Biochemist: Our target is an allophanate hydrolase C-terminal domain-containing protein from Actinomycetes, with this sequence: MSDDVVLMFVNGQAMRGGSLNDALAGARYLGAVRTAPRYRFFSFGDVFPGLARVAEGGWPVPGEIYEVSYTDLRENLLPREPAELELSVIELEDGRGSLSMVCRRPPVPGDPVREITAPGGWREHRSATADHL

The starting design is a 65-residue minibinder: MARRDEDDERRLRRIERFRAELRRRRGDPRYRSIIEQMEIAAEIFDDPESAERLLERALEFLRRR

Computed backbone of the complex, before any changes:
């Protein structure tokens, strides 16, 4: 159990430079990747984002993958993730499956979220919205 | 309370069905690693609802392959 690791895709505040990245301090960084083009991406008050799987109109959302121990996942990452997200399995662009936090419920019109369309994902979205503050 | 106990029992049965299906799919080397990771990850949850959801998502991923 304690030696086991999982592949974890992160594309919000757990990425390098984000406020949750210290939860991954013990994890092995494996690189920048993108999701398969089956997801749309949403901002929750510009505090954190979430993926939602869709039948059509998805795109390859950028993020980072890590090897994370089950202890770190349970004790250091999951408790700090927002209640609006849940642990799930996503498809990466190269066909691999990965754990990732996704929207617990797909956003619908009228929800207080904004779709992220920046091709650079959360990092680009944050940079663009910070410039307009 | 009796309704909560019945809901919990149904969830535990679904969890066992999901685990059995994952075990059957372990023979495919393309997915053995992710299946093993999901089975272990589901065991770290204290609440059965979180475990059930993760296992369900893993099977959805595999069925789309």
């Amino acid at each position: 159990m304690s030696d086991d690791v999982v592949l974890m895709f992160v594309n919000g505040q757990a990425m390098r430079g984000g406020s949750l990245n210290d939860a991954l301090a013990g994890a092995r960084y494996l690189g920048a990747v993108r999701t398969a083009p089956r997801y749309r991406f949403f901002s929750f008050g510009d505090v954190f984002p979430g993926l939602a799987r869709v039948a059509e109109g998805g795109w390859p959302v950028p993020g980072e993958i890590y090897e994370v121990s089950y202890t770190d996942l349970r004790e250091n990452l999951l408790p700090r993730e927002p209640a609006e997200l849940e642990l799930s399995v996503i498809e990466l662009e190269d066909g691999r499956g990965s754990l990732s936090m996704v929207c617990r419920r797909p956003p619908v019109p009228g929800d207080p979220v904004r779709e992220i369309t920046a091709p650079g994902g959360w990092r680009e979205h944050r940079s663009a919205t910070a410039d307009h503050l | 309370m009796a309704r909560r106990d019945e809901d919990d029992e149904r969830r535990l049965r679904r969890i066992e069905r999901f685990r059995a299906e994952l075990r059957r799919r372990r023979g495919d080397p393309r997915y053995r690693s992710i299946i093993e990771q999901m089975e272990i990850a589901a065991e770290i949850f204290d609440d059965p609802e979180s475990a059930e959801r993760l296992l369900e998502r893993a099977l959805e991923f595999l069925r789309r392959r």

Where do they meet?

Structural biologist: The binder's second and third helices cover the target's strands around Leu87, Ser88 and Val89, and reach a helix bearing Tyr70 and Arg74. The target's Glu86 and Glu91 flank this largely hydrophobic patch. Every structure and outcome here is a computational prediction, unconfirmed by experiment.

Biochemist: What happens with L54G/R65I?

Structural biologist: The pair is predicted to destabilize the complex. Binder Leu54 originally rests on target Leu87 and Ser88, while binder Arg65 forms a salt bridge with target Glu91 and a hydrogen bond to the Gly95 backbone. The candidate cannot be placed reliably, and either the lost packing or the lost charge could be responsible.

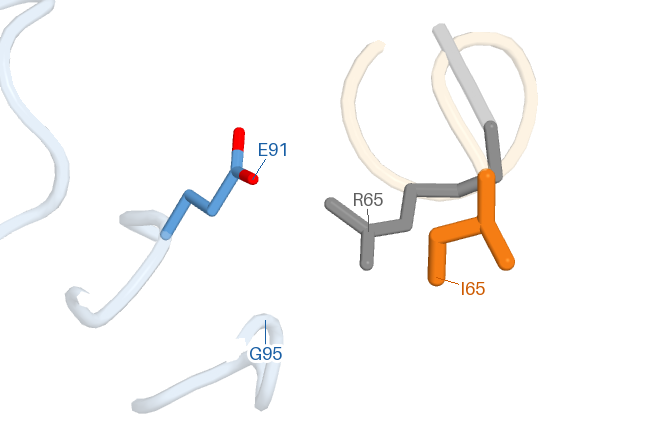
R65I is overlaid on the earlier pose near target Glu91 and Gly95, with the old side chain gray, the new one orange and target residues blue. Here and below, any dashes link polar atoms that lie close in one sampled model; the text counts only contacts that most of the models share.

Biochemist: What about reversing a charge with R53E?

Structural biologist: That is computed to be unfavorable. Binder Arg53 pairs with target Glu86, although it also lies near target Arg104. No dependable pose emerges for the mutant, but repulsion from Glu86 plausibly outweighs any attraction to Arg104.

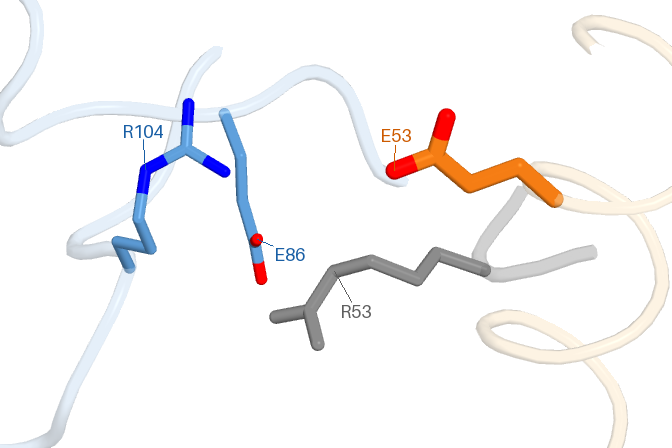
R53E is shown with target Glu86 and Arg104.

Biochemist: And I34M/I44V, on the second helix?

Structural biologist: It ranks lower. Binder Ile34 lies against target Gly97, and binder Ile44 against target Tyr70 and Arg74. Valine may be too short to reach that helix, but the new arrangement is uncertain and methionine could share the blame.

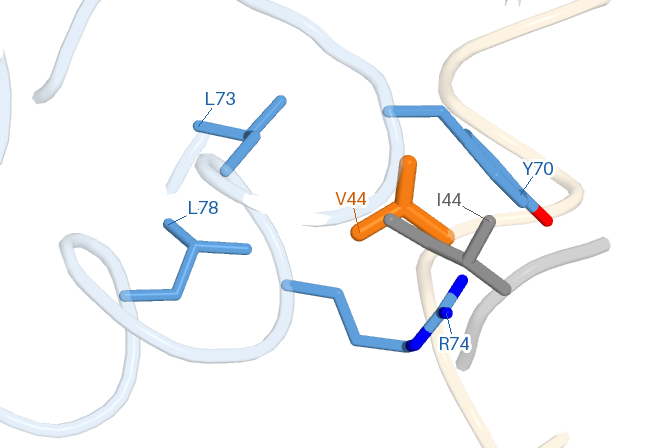
I44V is shown with target Tyr70, Leu73, Arg74 and Leu78.

Biochemist: How does I44V/R65Y compare?

Structural biologist: It probably ranks below the starting design, which we keep. It shortens the same hydrophobic side chain and removes the charge that pairs with target Glu91. Without a trustworthy pose, I cannot say what replaces those contacts.

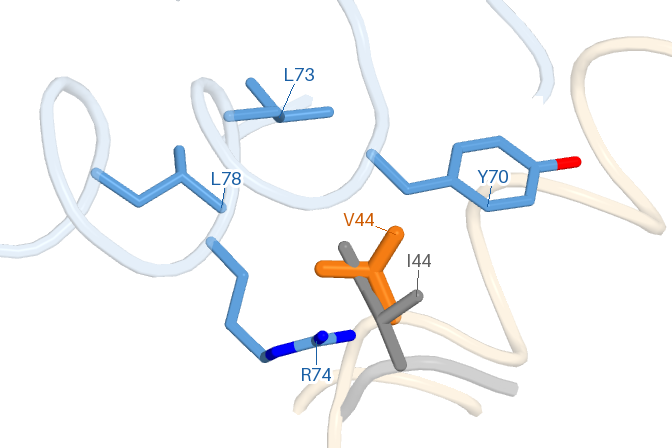
I44V appears beside target Tyr70, Leu73, Arg74 and Leu78.

Biochemist: What does R57A do?

Structural biologist: It is predicted to stabilize the complex, giving the best design so far. Binder Arg57 makes a salt bridge with target Glu86 and touches Ser88, whereas alanine sits against target Val89. A compact, helix-friendly residue may fit this strand better, and binder Arg53 is still there to pair with Glu86.

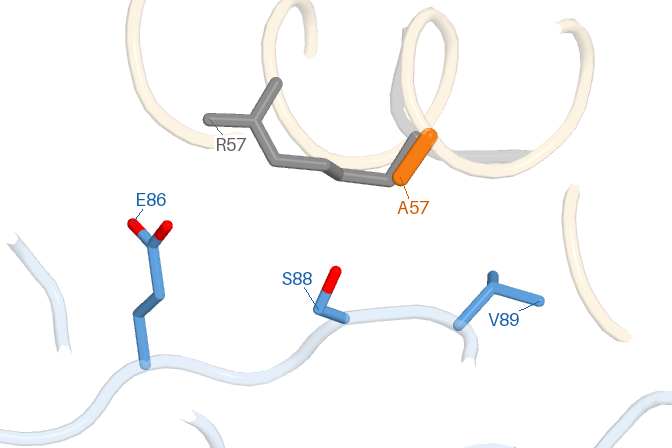
R57A is shown with target Glu86, Ser88 and Val89.

Biochemist: With that carried forward, what about A57V?

Structural biologist: It is predicted to diminish binding sharply. Alanine's methyl group already meets target Val89, and with valine the binder has no clear placement. I suspect that branching so close to the backbone crowds the strand and suits the helix poorly.

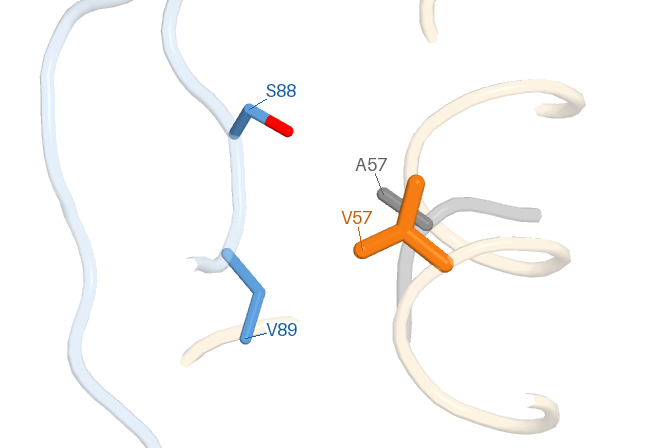
A57V is shown with target Ser88 and Val89.

Biochemist: And A58G, next door?

Structural biologist: That is computed to be favorable, and it joins R57A in the best design so far. Alanine and glycine both only graze target Val89, so the contacts do not explain the gain. Glycine usually costs helix stability, but here it might allow a closer approach.

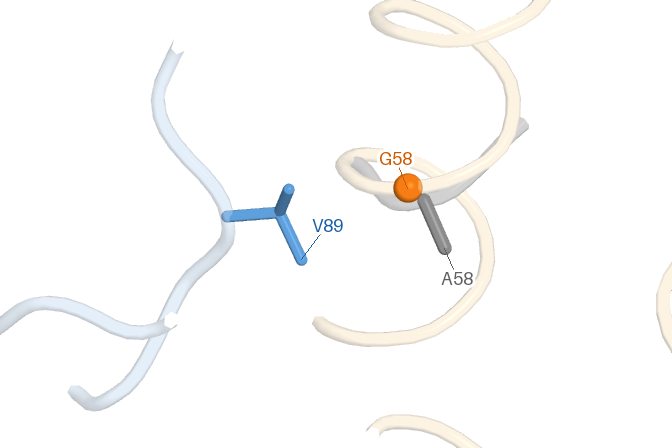
A58G is shown with target Val89.

Biochemist: How does A57I fare in that background?

Structural biologist: It ranks far lower. Binder Ala57 now lightly brushes target Ser88 and Val89, and isoleucine leaves the pose unresolved. Like valine, it branches at the beta carbon, which supports the idea that this shape fits badly here.

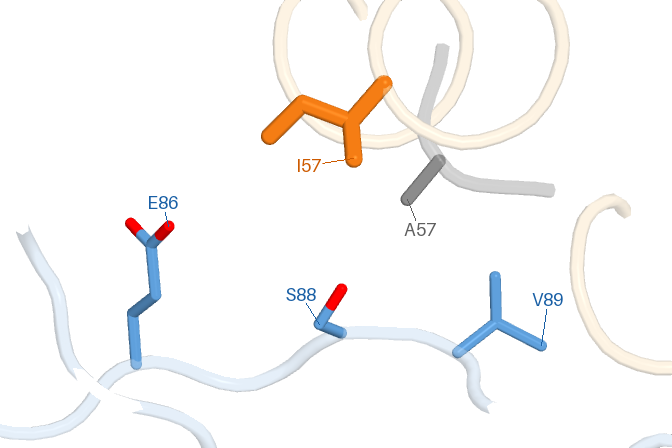
A57I is shown with target Glu86, Ser88 and Val89.

Biochemist: What about L54Q/A57R?

Structural biologist: The pair is predicted to destabilize the complex. Binder Gln54 trades leucine's packing for a hydrogen bond to the target's Leu87 backbone. Binder Arg57 regains its salt bridge to target Glu86 and hydrogen-bonds to Ser88. However, the binder shifts, and its Gln37 leaves target Val6 and the Leu7 backbone for Val89. The new polar contacts apparently fail to repay what is lost.

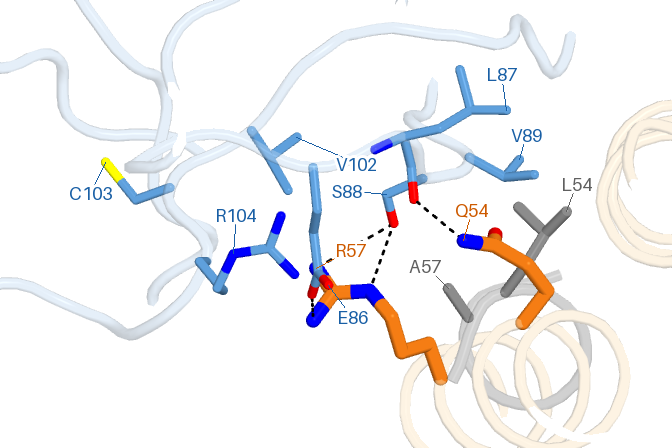
L54Q/A57R is shown with target residues including Glu86, Leu87, Ser88 and Val89.

Biochemist: And R53K/L54H?

Structural biologist: It is computed to be strongly unfavorable, with no reliable pose. Lysine keeps the charge that binder Arg53 offers target Glu86, but has less reach. Histidine puts a polar ring where leucine covers target Leu87 and Ser88. Either mutation could be the costly one.

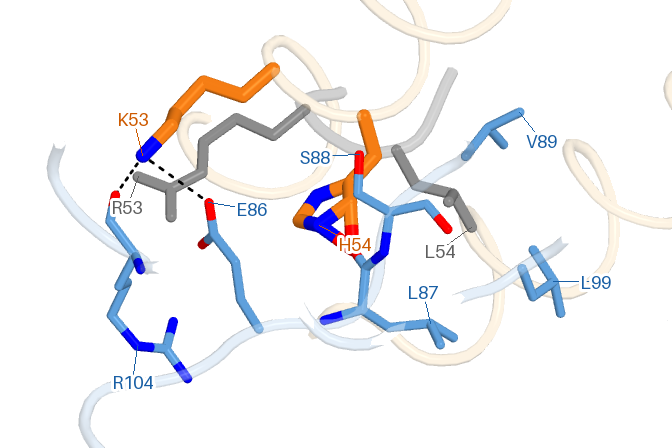
R53K/L54H is shown with target residues including Glu86, Leu87, Ser88 and Arg104.

Biochemist: What is the effect of R53L/R65E?

Structural biologist: It is predicted to diminish binding greatly. The binder gives up the arginines that pair with target Glu86 and Glu91, and gains an acid where it faced Glu91. Its placement becomes uncertain, but a poorer charge match is a reasonable inference.

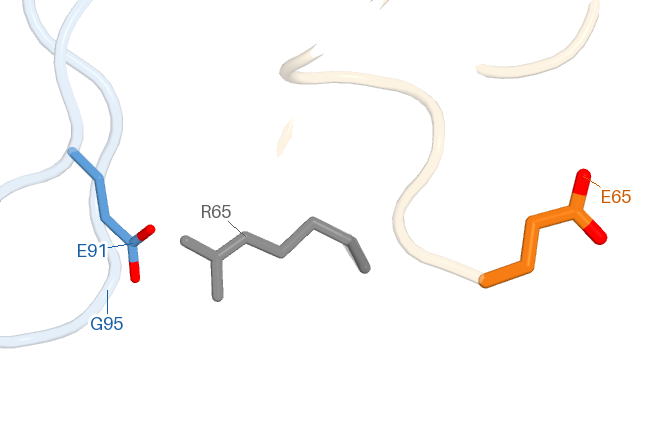
R65E is overlaid on the earlier pose near target Glu91 and Gly95.

Biochemist: What if the aromatic residue changes, as in F61I?

Structural biologist: That ranks lower. Binder Phe61 spans target Val89, Glu91, Arg96 and Gly97. Isoleucine touches Val89, Ile90 and Glu91 but misses the neighboring strand, and contacts along the binder's second helix rearrange. The broad ring seems better suited to bridging both strands.

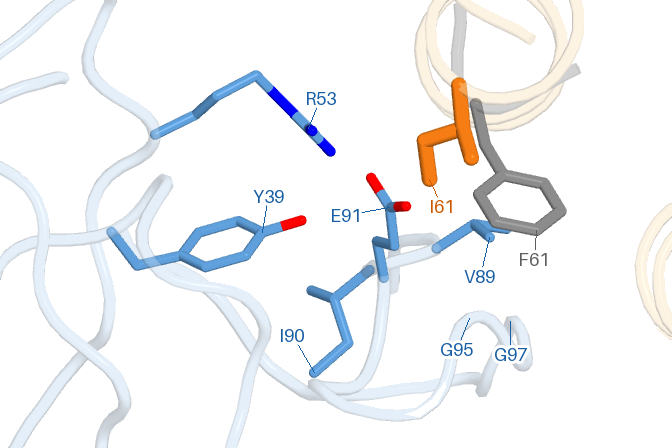
F61I is shown with target residues including Val89, Ile90, Glu91 and Gly97.

Biochemist: And G58P?

Structural biologist: It is predicted to destabilize the complex severely. Binder Gly58 sits within the third helix, just skimming target Val89. Proline lacks the backbone hydrogen-bond donor a helix needs, so distortion is plausible, though there is no firm pose to inspect.

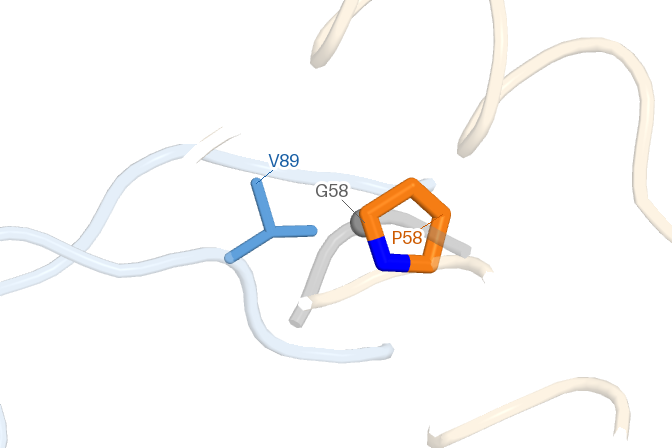
G58P is shown with target Val89.

Biochemist: What does E43D do?

Structural biologist: It is computed to be roughly neutral, so binder Glu43 stays. Both acids make only glancing contact with target Tyr70. Binder Arg65 loses its hydrogen bond to the target's Gly95 backbone, suggesting that this bond matters little.

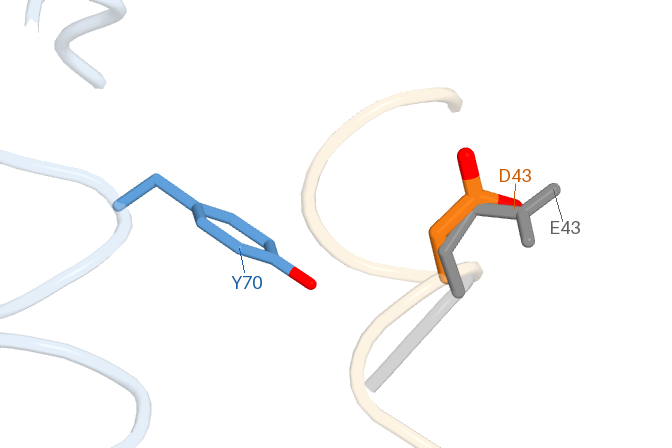
E43D is shown with target Tyr70.

Biochemist: How about G58L?

Structural biologist: It ranks much lower. Leucine, like glycine, scarcely meets target Val89, and the scattered contact changes elsewhere offer no clear explanation. Since glycine also outranks alanine and proline, I infer that this position prefers minimal bulk.

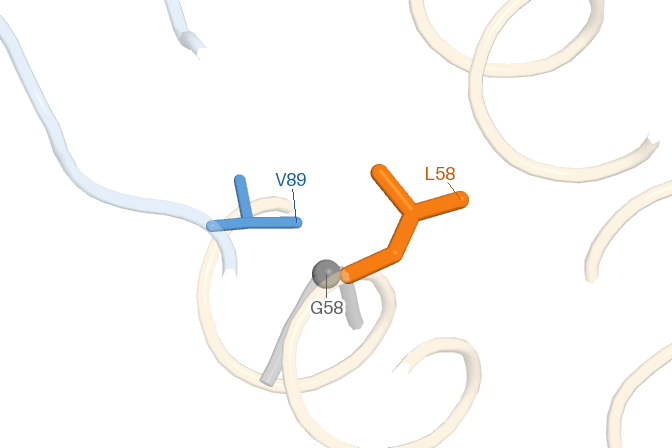
G58L is shown with target Val89.

Biochemist: And F61L?

Structural biologist: It is computed to be highly unfavorable. Leucine keeps target Val89 and picks up Ile90 and the target's own Arg53, but loses the ring's contacts with Glu91, Arg96 and Gly97. Both aliphatic replacements thus let go of the neighboring strand, although it is unclear why leucine costs more.

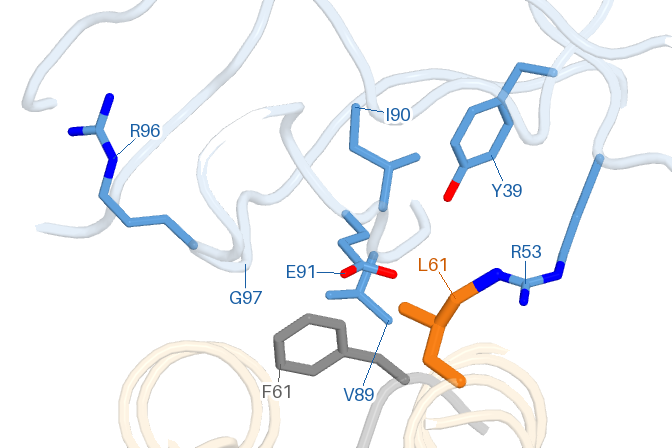
F61L is shown with target residues including Arg53, Val89, Ile90, Arg96 and Gly97.

Biochemist: What happens with M38I/I44L?

Structural biologist: The pair is predicted to boost binding, and both mutations are kept. Binder Ile38 meets target Val89, as methionine does. Binder Leu44 retains target Leu73 and Arg74 while giving up Tyr70 and Leu78, and binder Ala57 settles more closely onto Val89. The gain may reflect a better hydrophobic fit, or leucine's greater preference for helices, but neither mutation can be credited alone.

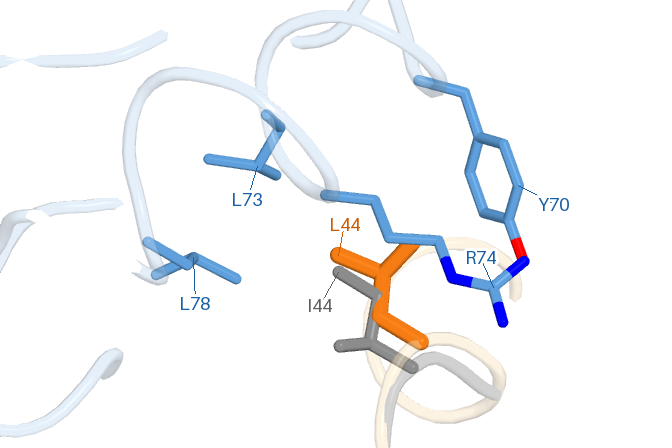
I44L is shown with target Tyr70, Leu73, Arg74 and Leu78.

Biochemist: From there, what about I34R/R64L?

Structural biologist: That candidate ranks far lower and has no convincing pose. Binder Ile34 lies on target Gly97 and Ser98, where a long, charged residue may fit poorly. Binder Arg64, despite sitting near target Arg38 and Arg53, makes a salt bridge with target Glu91 that leucine cannot form. Either change could account for the drop.

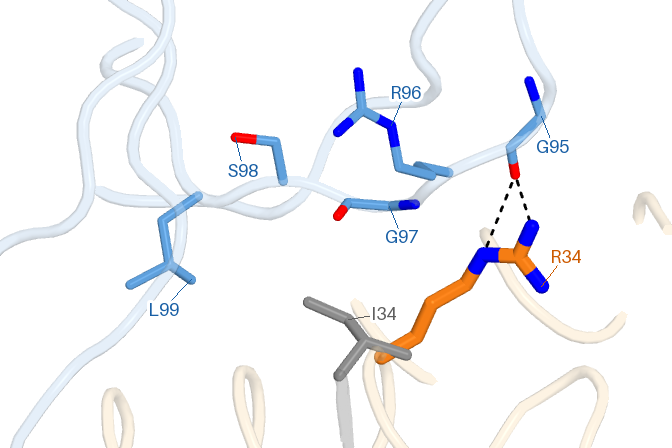
I34R is shown with target Gly95, Arg96, Gly97, Ser98 and Leu99.

Biochemist: Which design is best overall?

Structural biologist: The one carrying M38I/I44L/R57A/A58G. It ranks far higher than the start, and its interface is predicted with confidence.

Its sequence is: MARRDEDDERRLRRIERFRAELRRRRGDPRYRSIIEQIEIAAELFDDPESAERLLEAGLEFLRRR

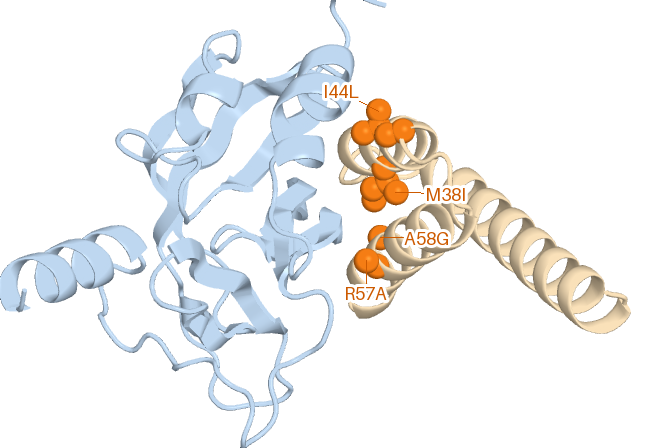
The final complex is shown with the target pale blue, the binder pale orange and the side chains changed by M38I/I44L/R57A/A58G as orange spheres.

Biochemist: So what does this target want from a binder?

Structural biologist: The predictions favor a close hydrophobic fit over the target's strands. Binder Ile38, Ala57 and Phe61 gather around target Val89, with the aromatic ring extending to Arg96 and Gly97. Binder Phe45 and Leu54 cover target Leu87, binder Ile34 lies on target Gly97 and Ser98, and binder Ile40 and Leu44 meet the target's helix.

Around that patch, they favor positive charge facing the acids: binder Arg53 for target Glu86, and binder Arg64 and Arg65 for target Glu91, though the latter two change only alongside other mutations. Binder Gln37 adds a hydrogen bond to the target's Leu7 backbone.

They also favor keeping the binder small opposite Val89, with alanine at 57 and glycine at 58. They argue against beta-branched residues at 57, proline or bulk at 58, aliphatic substitutes for Phe61 and an acid at 53. An extra salt bridge is not automatically a gain, since alanine outranks arginine at 57 without one.